Client: The target is a NUDIX domain-containing protein from Kribbella.

Target sequence: MSAKIPRGAAVVVEAGKVLVVKRYLRQGASAECVMCEYGDVPGPRCDGHRYAVLPGGHVEAGESAAGAALRELEEETTLTGAVDRLLWTGTHNGRPAYYFLISDVDGVPELSGDEAVEHSATNHFELRWADAADLEEFGIYPAALRQHLTRLIEAGDDAG

Starting binder: QREELERLRQQLQAVFSELLALPNLTEEQRQYFREMDQIIMQSIDKMQQTPSANVDDFIESLQAVLPEFTEMLEKLRREQQQQQ

Folding the sequences together gives this model.
């Protein structure tokens, strides 16, 4: 099996907004940059990328995608919770990605873990609560998430 | 809608049952399949218990998940046949 390691991602919704990690990433060379690899970047230099992602990361040994979503949420934001359900699947930079709604959320989001340590002028992380317009403005990534997340946060009305 | 969700539940239950019945799974593979089975079944239960929930995106995702695990099952079966 040569399938790439899957990702688990956490969807935390509060007051019509979803928690995202707003990013700026610029590497020294395009060959070293995952965003250049999956984007259309001419030449050898990385010109920088501004985007947002959900909290999440690679599944580790002995861990489910749901387990990865919870672990990454806590590591990146200090929030804890429980997986309510799988919402949708997709791909993220060529990896299968599973998106889980998180319930019983506890804590106040704070950037932490490796993201807090790696934070710099060329590797920037910021936690943001995003409504539908923010998802477009921040460049939610992968782009397919924009429609899924917009439907989710707007369905919080009585439309069911 | 809800009939399609039950059909997907039955298909996924069958695939996970066959995956977990394979004799040569690593502990890592077994843990992965068991936990994914549990959360998928829990997710289906939650969607069925919530009349106002939007099931269309969830059904579409399960329709994508089913072939992923079916392909894993087929791949692992071929590997077992090659070990005879």
């Amino acid at each position: 099996m040569s399938a790439k390691i899957p990702r688990g991602a956490a969807v935390v919704v509060e007051a019509g907004k979803v928690l995202v990690v707003k990013r700026y990433l610029r590497q020294g060379a395009s060959a070293e940059c995952v965003m250049c690899e999956y984007g259309d970047v001419p030449g050898p230099r990385c010109d920088g990328h501004r985007y947002a992602v959900l909290p999440g990361g690679h599944v580790e040994a002995g861990e489910s995608a749901a387990g990865a979503a919870l672990r990454e949420l806590e590591e990146e934001t200090t929030l804890t919770g429980a997986v309510d359900r799988l919402l949708w699947t997709g791909t993220h930079n060529g990896r299968p990605a599973y998106y889980f709604l998180i319930s019983d959320v506890d804590g106040v989001p704070e950037l932490s873990g490796d993201e807090a340590v790696e934070h710099s002028a060329t590797n920037h992380f910021e936690l943001r609560w995003a409504d539908a317009a923010d998802l477009e403005e921040f460049g939610i990534y992968p782009a397919a998430l924009r429609q899924h997340l917009t439907r989710l946060i707007e369905a919080g009305d009585d439309a069911g | 809608q809800r009939e399609e969700l039950e059909r997907l539940r039955q298909q996924l239950q069958a695939v996970f049952s066959e995956l977990l019945a394979l004799p040569n799974l690593t502990e890592e593979q077994r843990q992965y399949f068991r936990e994914m089975d549990q959360i998928i079944m829990q997710s289906i239960d939650k969607m069925q218990q919530t009349p106002s929930a939007n099931v269309d995106d969830f059904i579409e995702s399960l329709q994508a998940v089913l072939p992923e695990f079916t392909e894993m099952l087929e791949k692992l079966r071929r590997e077992q046949q090659q070990q005879q």

Consultant: All the structures and binding outcomes here are computed predictions, not measurements.

Client: Binder E28 rests against target A61, while binder S61 touches target W88 and hydrogen-bonds to the T89 backbone. How does predicted affinity change with E28Q and S61A?

Consultant: Predicted affinity rises, making this the running best. Q28 lies against target G62, and binder A61 against target W88 and T89. Binder Y32 gains target S64, though binder Q31, E35 and V65 lose contacts. Alanine may suit a snug, nonpolar spot, but either mutation could be responsible.

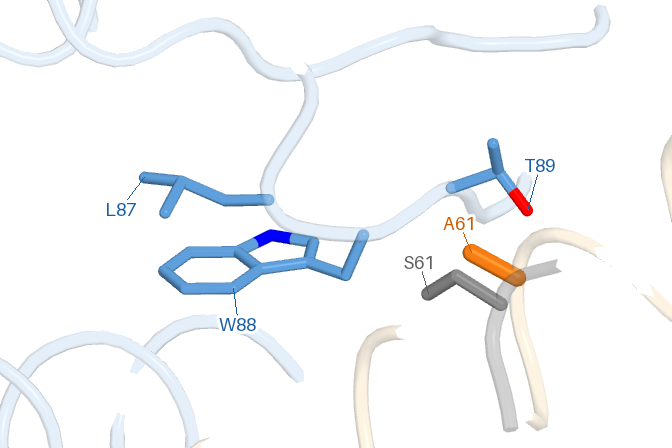
S61A beside target L87, W88 and T89, with the old side chain gray, the new one orange and target residues blue. Here and below, any dashes link polar atoms that lie close in one sampled model; some don't hold up in repeat predictions, and the text doesn't count them.

Client: Binder Y32 touches target S64, binder A64 grazes target T89, and binder F69 has no lasting contact. Should Y32F with A64P and F69M be considered a downgrade?

Consultant: Yes, a large predicted downgrade. No reliable binding arrangement emerges. Proline probably disrupts helix 3, though its effect can't be separated from the others.

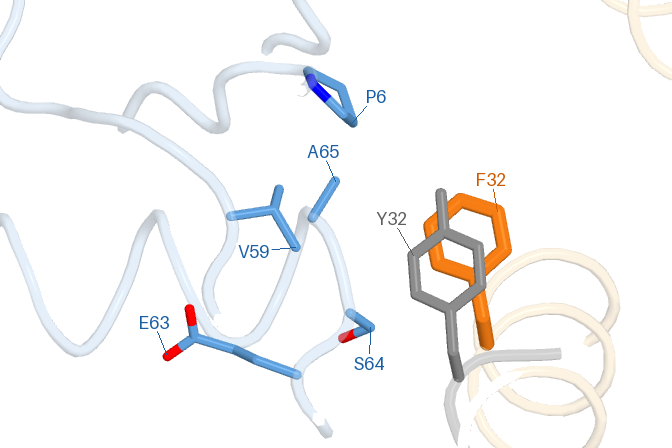
Y32F with target P6, V59, E63, S64 and A65.

Client: Binder A61 sits against target W88 and T89. Is A61T an upgrade?

Consultant: No, a steep downgrade in modelled binding. Threonine touches target W88 and hydrogen-bonds to the L87 backbone. Binder Y32 and E35 gain hydrogen bonds too, but binder Q28, Y32 and D57 each lose an interaction. The branched side chain may crowd this spot and shift the binder.

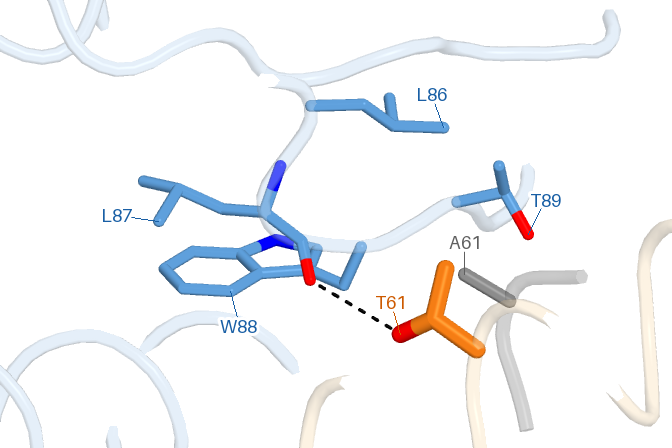
A61T with target L86, L87, W88 and T89.

Client: On helix 2, Q28 touches target G62, I39 nestles against target A66, V83 and F100, and Q42 hydrogen-bonds to the target backbone at V83 and D84. Is the Q28L, I39M, Q42R mutant expected to bind worse?

Consultant: Yes, predicted binding is much worse, and the binder can't be placed with confidence. Losing isoleucine's fit in a hydrophobic patch or glutamine's backbone bonds could explain it.

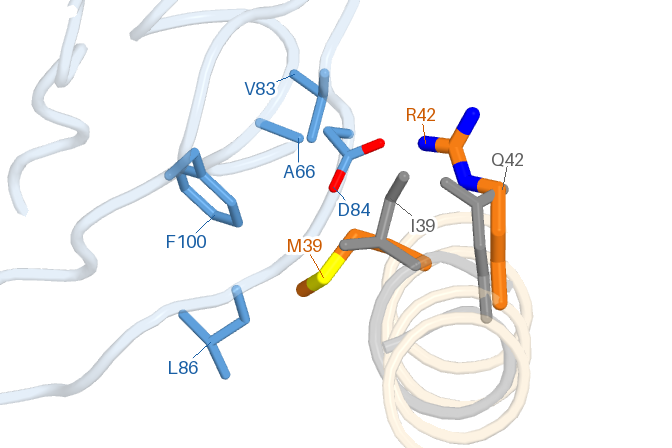
I39M and Q42R with target A66, V83, D84, L86 and F100.

Client: Back to binder Y32, against target S64. Tell me plainly whether Y32F alone helps or harms.

Consultant: It harms predicted binding badly. Phenylalanine meets target P6, while binder S43 and A61 stop packing against target L86 and T89, respectively. Only the hydroxyl is removed, so it may help seat the ring on this partly polar surface.

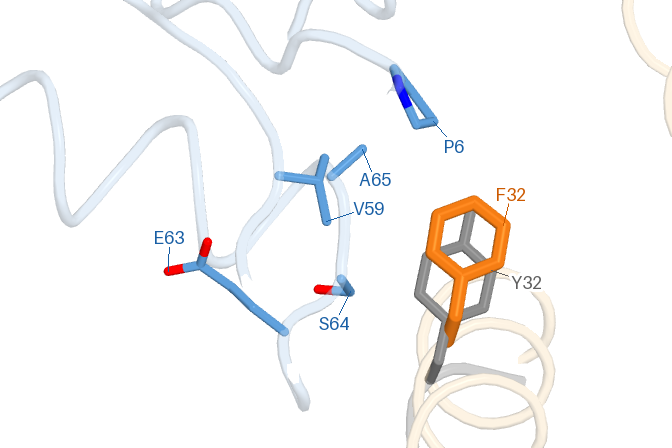
Y32F with target P6, V59, E63, S64 and A65.

Client: Binder Q28 touches target G62. Binder K46 lies against target R85 and forms a salt bridge with D84; binder D57 forms one with target R151 and hydrogen-bonds to H148. Is the Q28K, K46M, D57N mutant a poorer binder than the running best?

Consultant: Yes, it is predicted to be far poorer, with no dependable placement. Neutralizing the binder's side of both salt bridges is a plausible cause, though Q28K may contribute.

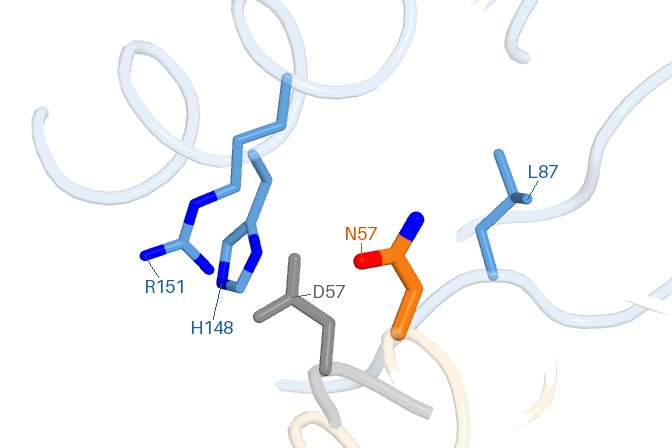
D57N with target L87, H148 and R151.

Client: On helix 3, D57 engages target H148 and R151, and A61 meets target W88 and T89. Describe the change in predicted affinity from D57R with A61Q.

Consultant: Predicted affinity falls sharply, and the binding geometry is uncertain. Arginine probably repels target R151, and glutamine may be too large for alanine's place.

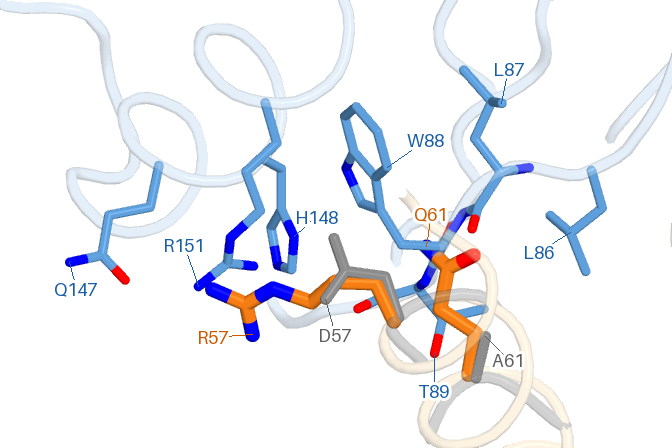
A61Q and D57R, laid onto the earlier design's pose, with target L86, L87, W88, T89, Q147, H148 and R151.

Client: E35, on helix 2, touches and hydrogen-bonds to target S64. Should we count E35G as a downgrade?

Consultant: No, a large predicted upgrade, and the new running best. Glycine only brushes target S64, but binder Y32 gains target P6 and V59, and binder Q31 takes over from Q28 at target G62. Binder A61 loses target T89. Glycine usually destabilizes a helix, but removing glutamate may let this one settle better against the target's loop.

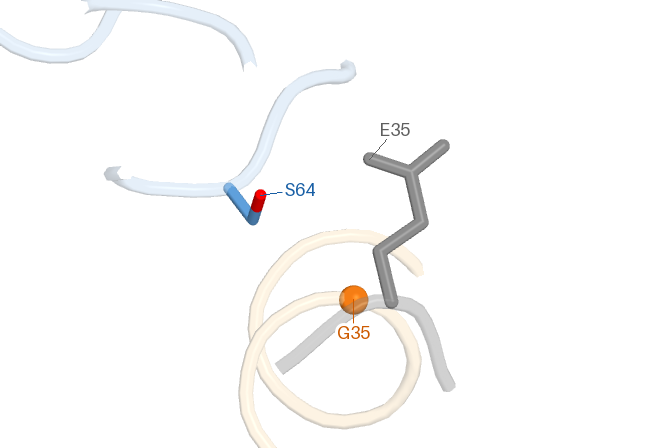
E35G with target S64.

Client: Binder I40 and L62 just graze target L86, and binder E68 hydrogen-bonds to target Y98. Is I40W with L62V and E68M an upgrade?

Consultant: No, a severe downgrade in computed binding, without a convincing complex. Methionine can't replace glutamate's hydrogen bond, and tryptophan may disturb packing between the binder's helices.

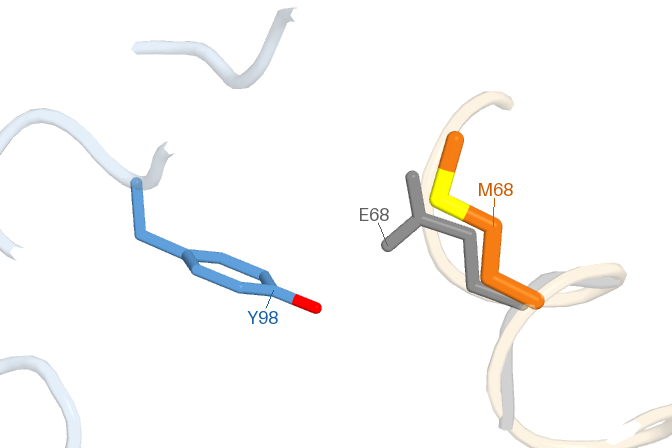
E68M, laid onto the earlier design's pose, with target Y98.

Client: Take I40 and L62 again, at the edge of target L86, plus binder F69, which now touches target Y98. Will the I40L, L62K, F69H mutant bind worse?

Consultant: Yes, far worse by prediction, and its position on the target is unresolved. Lysine and histidine bring polarity to hydrophobic sites on helix 3, which may unsettle the fold or the interface.

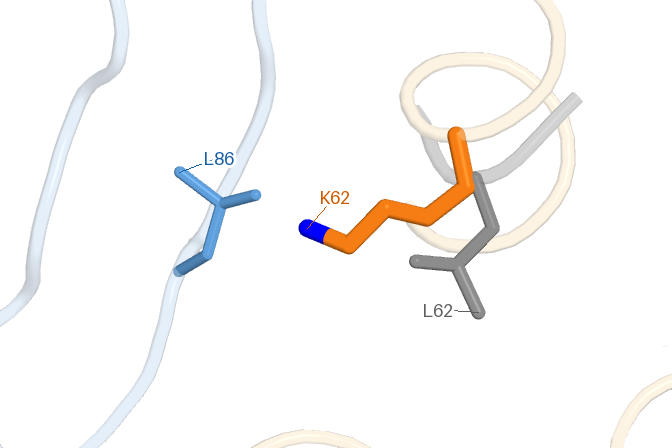
L62K with target L86.

Client: Binder M36 lies against target S64, A65 and Y98. Binder S43 touches target R85 and L86, hydrogen-bonding to the latter's backbone. Plainly, does M36E with S43L help or harm?

Consultant: It greatly harms modelled binding, leaving no trustworthy contacts to describe. Glutamate may bury a charge, while leucine adds bulk and lacks serine's hydrogen-bonding hydroxyl. Either could be costly.

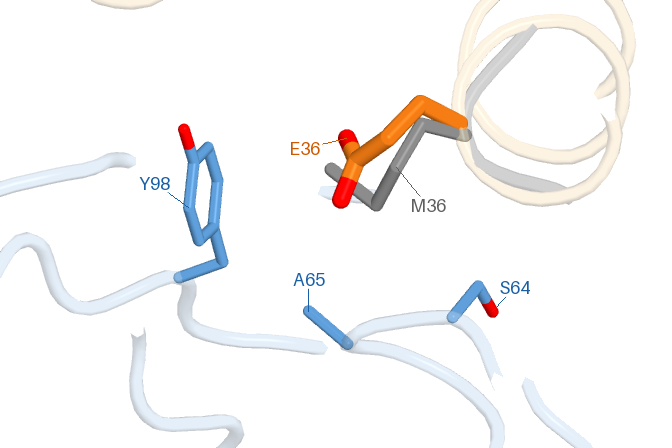
M36E, laid onto the earlier design's pose, with target S64, A65 and Y98.

Client: Binder Y32 now rests on target P6, V59 and S64. Is the Y32W mutant a poorer binder?

Consultant: Yes, it is expected to be much poorer. Tryptophan touches target P6, V59, A65 and Y98, but neither it nor binder M36 keeps target S64. Those contacts hardly explain so large a drop. Together with Y32F, it suggests a need for tyrosine's particular shape and hydroxyl.

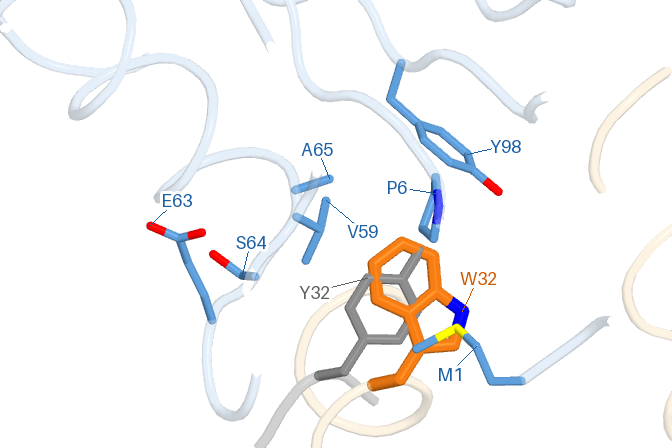
Y32W with target M1, P6, V59, E63, S64, A65 and Y98.

Client: Binder I40 and L62 make only glancing contact with target L86. What happens to predicted affinity with I40T and L62A?

Consultant: Predicted affinity drops steeply. Neither new residue keeps a consistent target contact. With so little direct contact lost, I suspect the larger hydrophobic side chains brace helices 2 and 3.

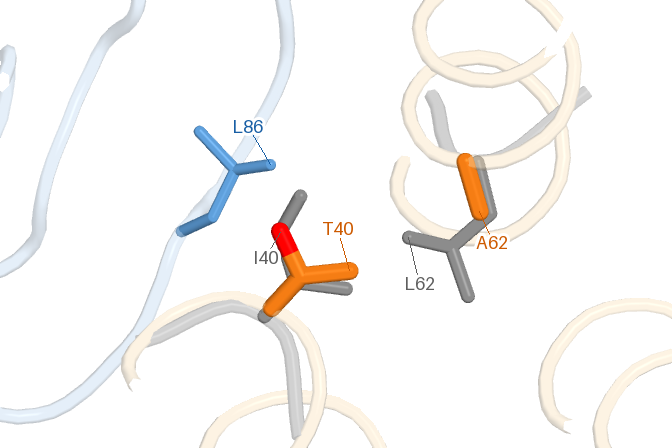
L62A and I40T with target L86.

Client: Binder Q28 now touches target A61, while A53 in the binder's loop and M72 on helix 3 have no regular target partner. Should Q28D with A53L and M72D be considered a downgrade?

Consultant: No, a predicted upgrade, and it becomes the running best. D28 keeps target A61 and hydrogen-bonds to the G62 backbone. L53 reaches target R85, perhaps using arginine's nonpolar stem, while D72 still has no stable contact. Both additions may help, but no single mutation can take the credit.

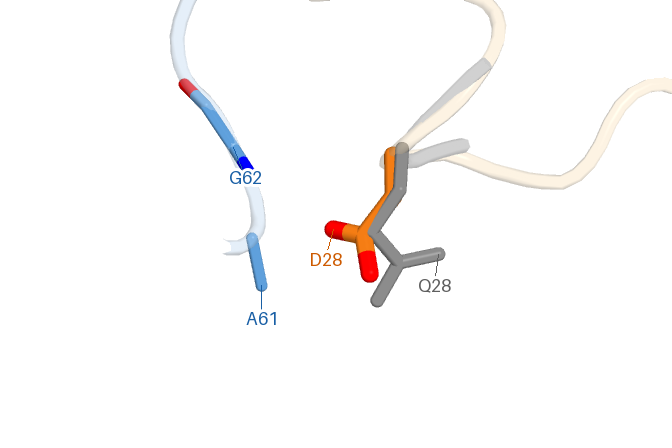
Q28D with target A61 and G62.

Client: Binder D28 has those contacts with target A61 and G62, and binder F58 leans on target L86. Is D28E with F58P an upgrade?

Consultant: No, a downgrade in predicted binding. E28 keeps target A61 but loses the backbone bond, and P58 only skims target L86 and L87. Binder T50 gains a backbone hydrogen bond to target R85, and binder A61 gains target L86. These apparently can't offset the lost bond, the missing ring or proline's likely strain on helix 3.

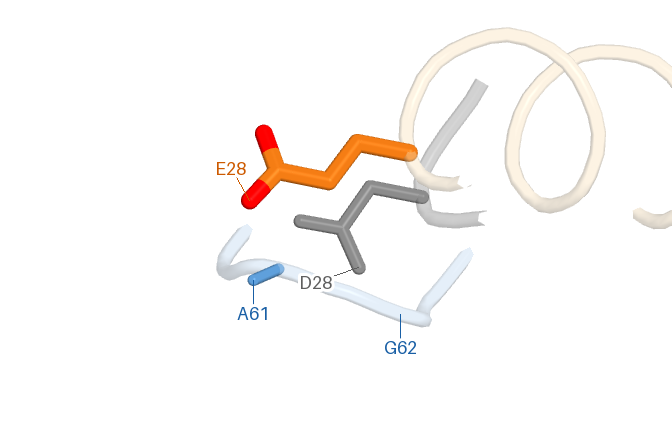
D28E with target A61 and G62.

Client: Which design is best overall?

Consultant: The one carrying E28D, E35G, A53L, S61A and M72D relative to the start. It is predicted to bind far better than the starting binder, with a confidently modelled interface.

Its sequence: QREELERLRQQLQAVFSELLALPNLTEDQRQYFRGMDQIIMQSIDKMQQTPSLNVDDFIEALQAVLPEFTEDLEKLRREQQQQQ

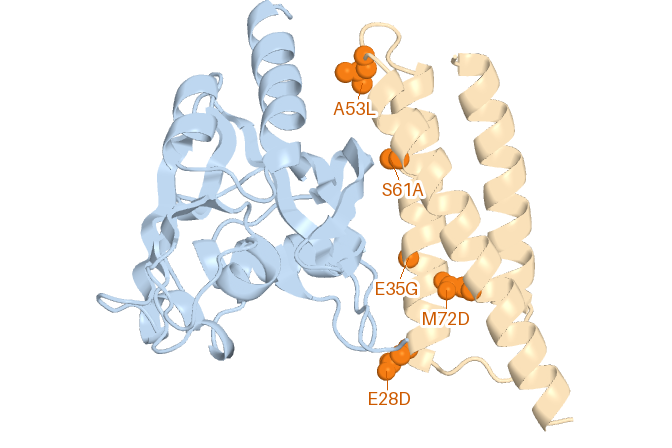
The whole final complex, with the target pale blue, the binder pale orange and side chains that differ from the start as orange spheres.

Client: What does this target want from a binder?

Consultant: Along the target's loop from V59 to S64, the predictions favor tyrosine at binder position 32 and glycine over glutamate at 35. Beside target W88, they favor alanine over threonine at binder position 61. Single mutations support those preferences.

The rest is inferred from contacts and combined mutations. Hydrophobic binder residues M36, I39, L53 and F58 cover target Y98, the V83 and F100 patch, R85 and L86, respectively. Polar binder residues D28, Q42 and S43 hydrogen-bond to the target's backbone, and binder E68 to target Y98. A positive charge at binder position 46 complements target D84, and a negative one at 57 complements target R151.

The predictions disfavor phenylalanine or tryptophan at binder position 32. They also go against mutants that put proline in helix 3, remove the salt bridges, or make binder I40 and L62 smaller or more polar, even though those two scarcely reach the target.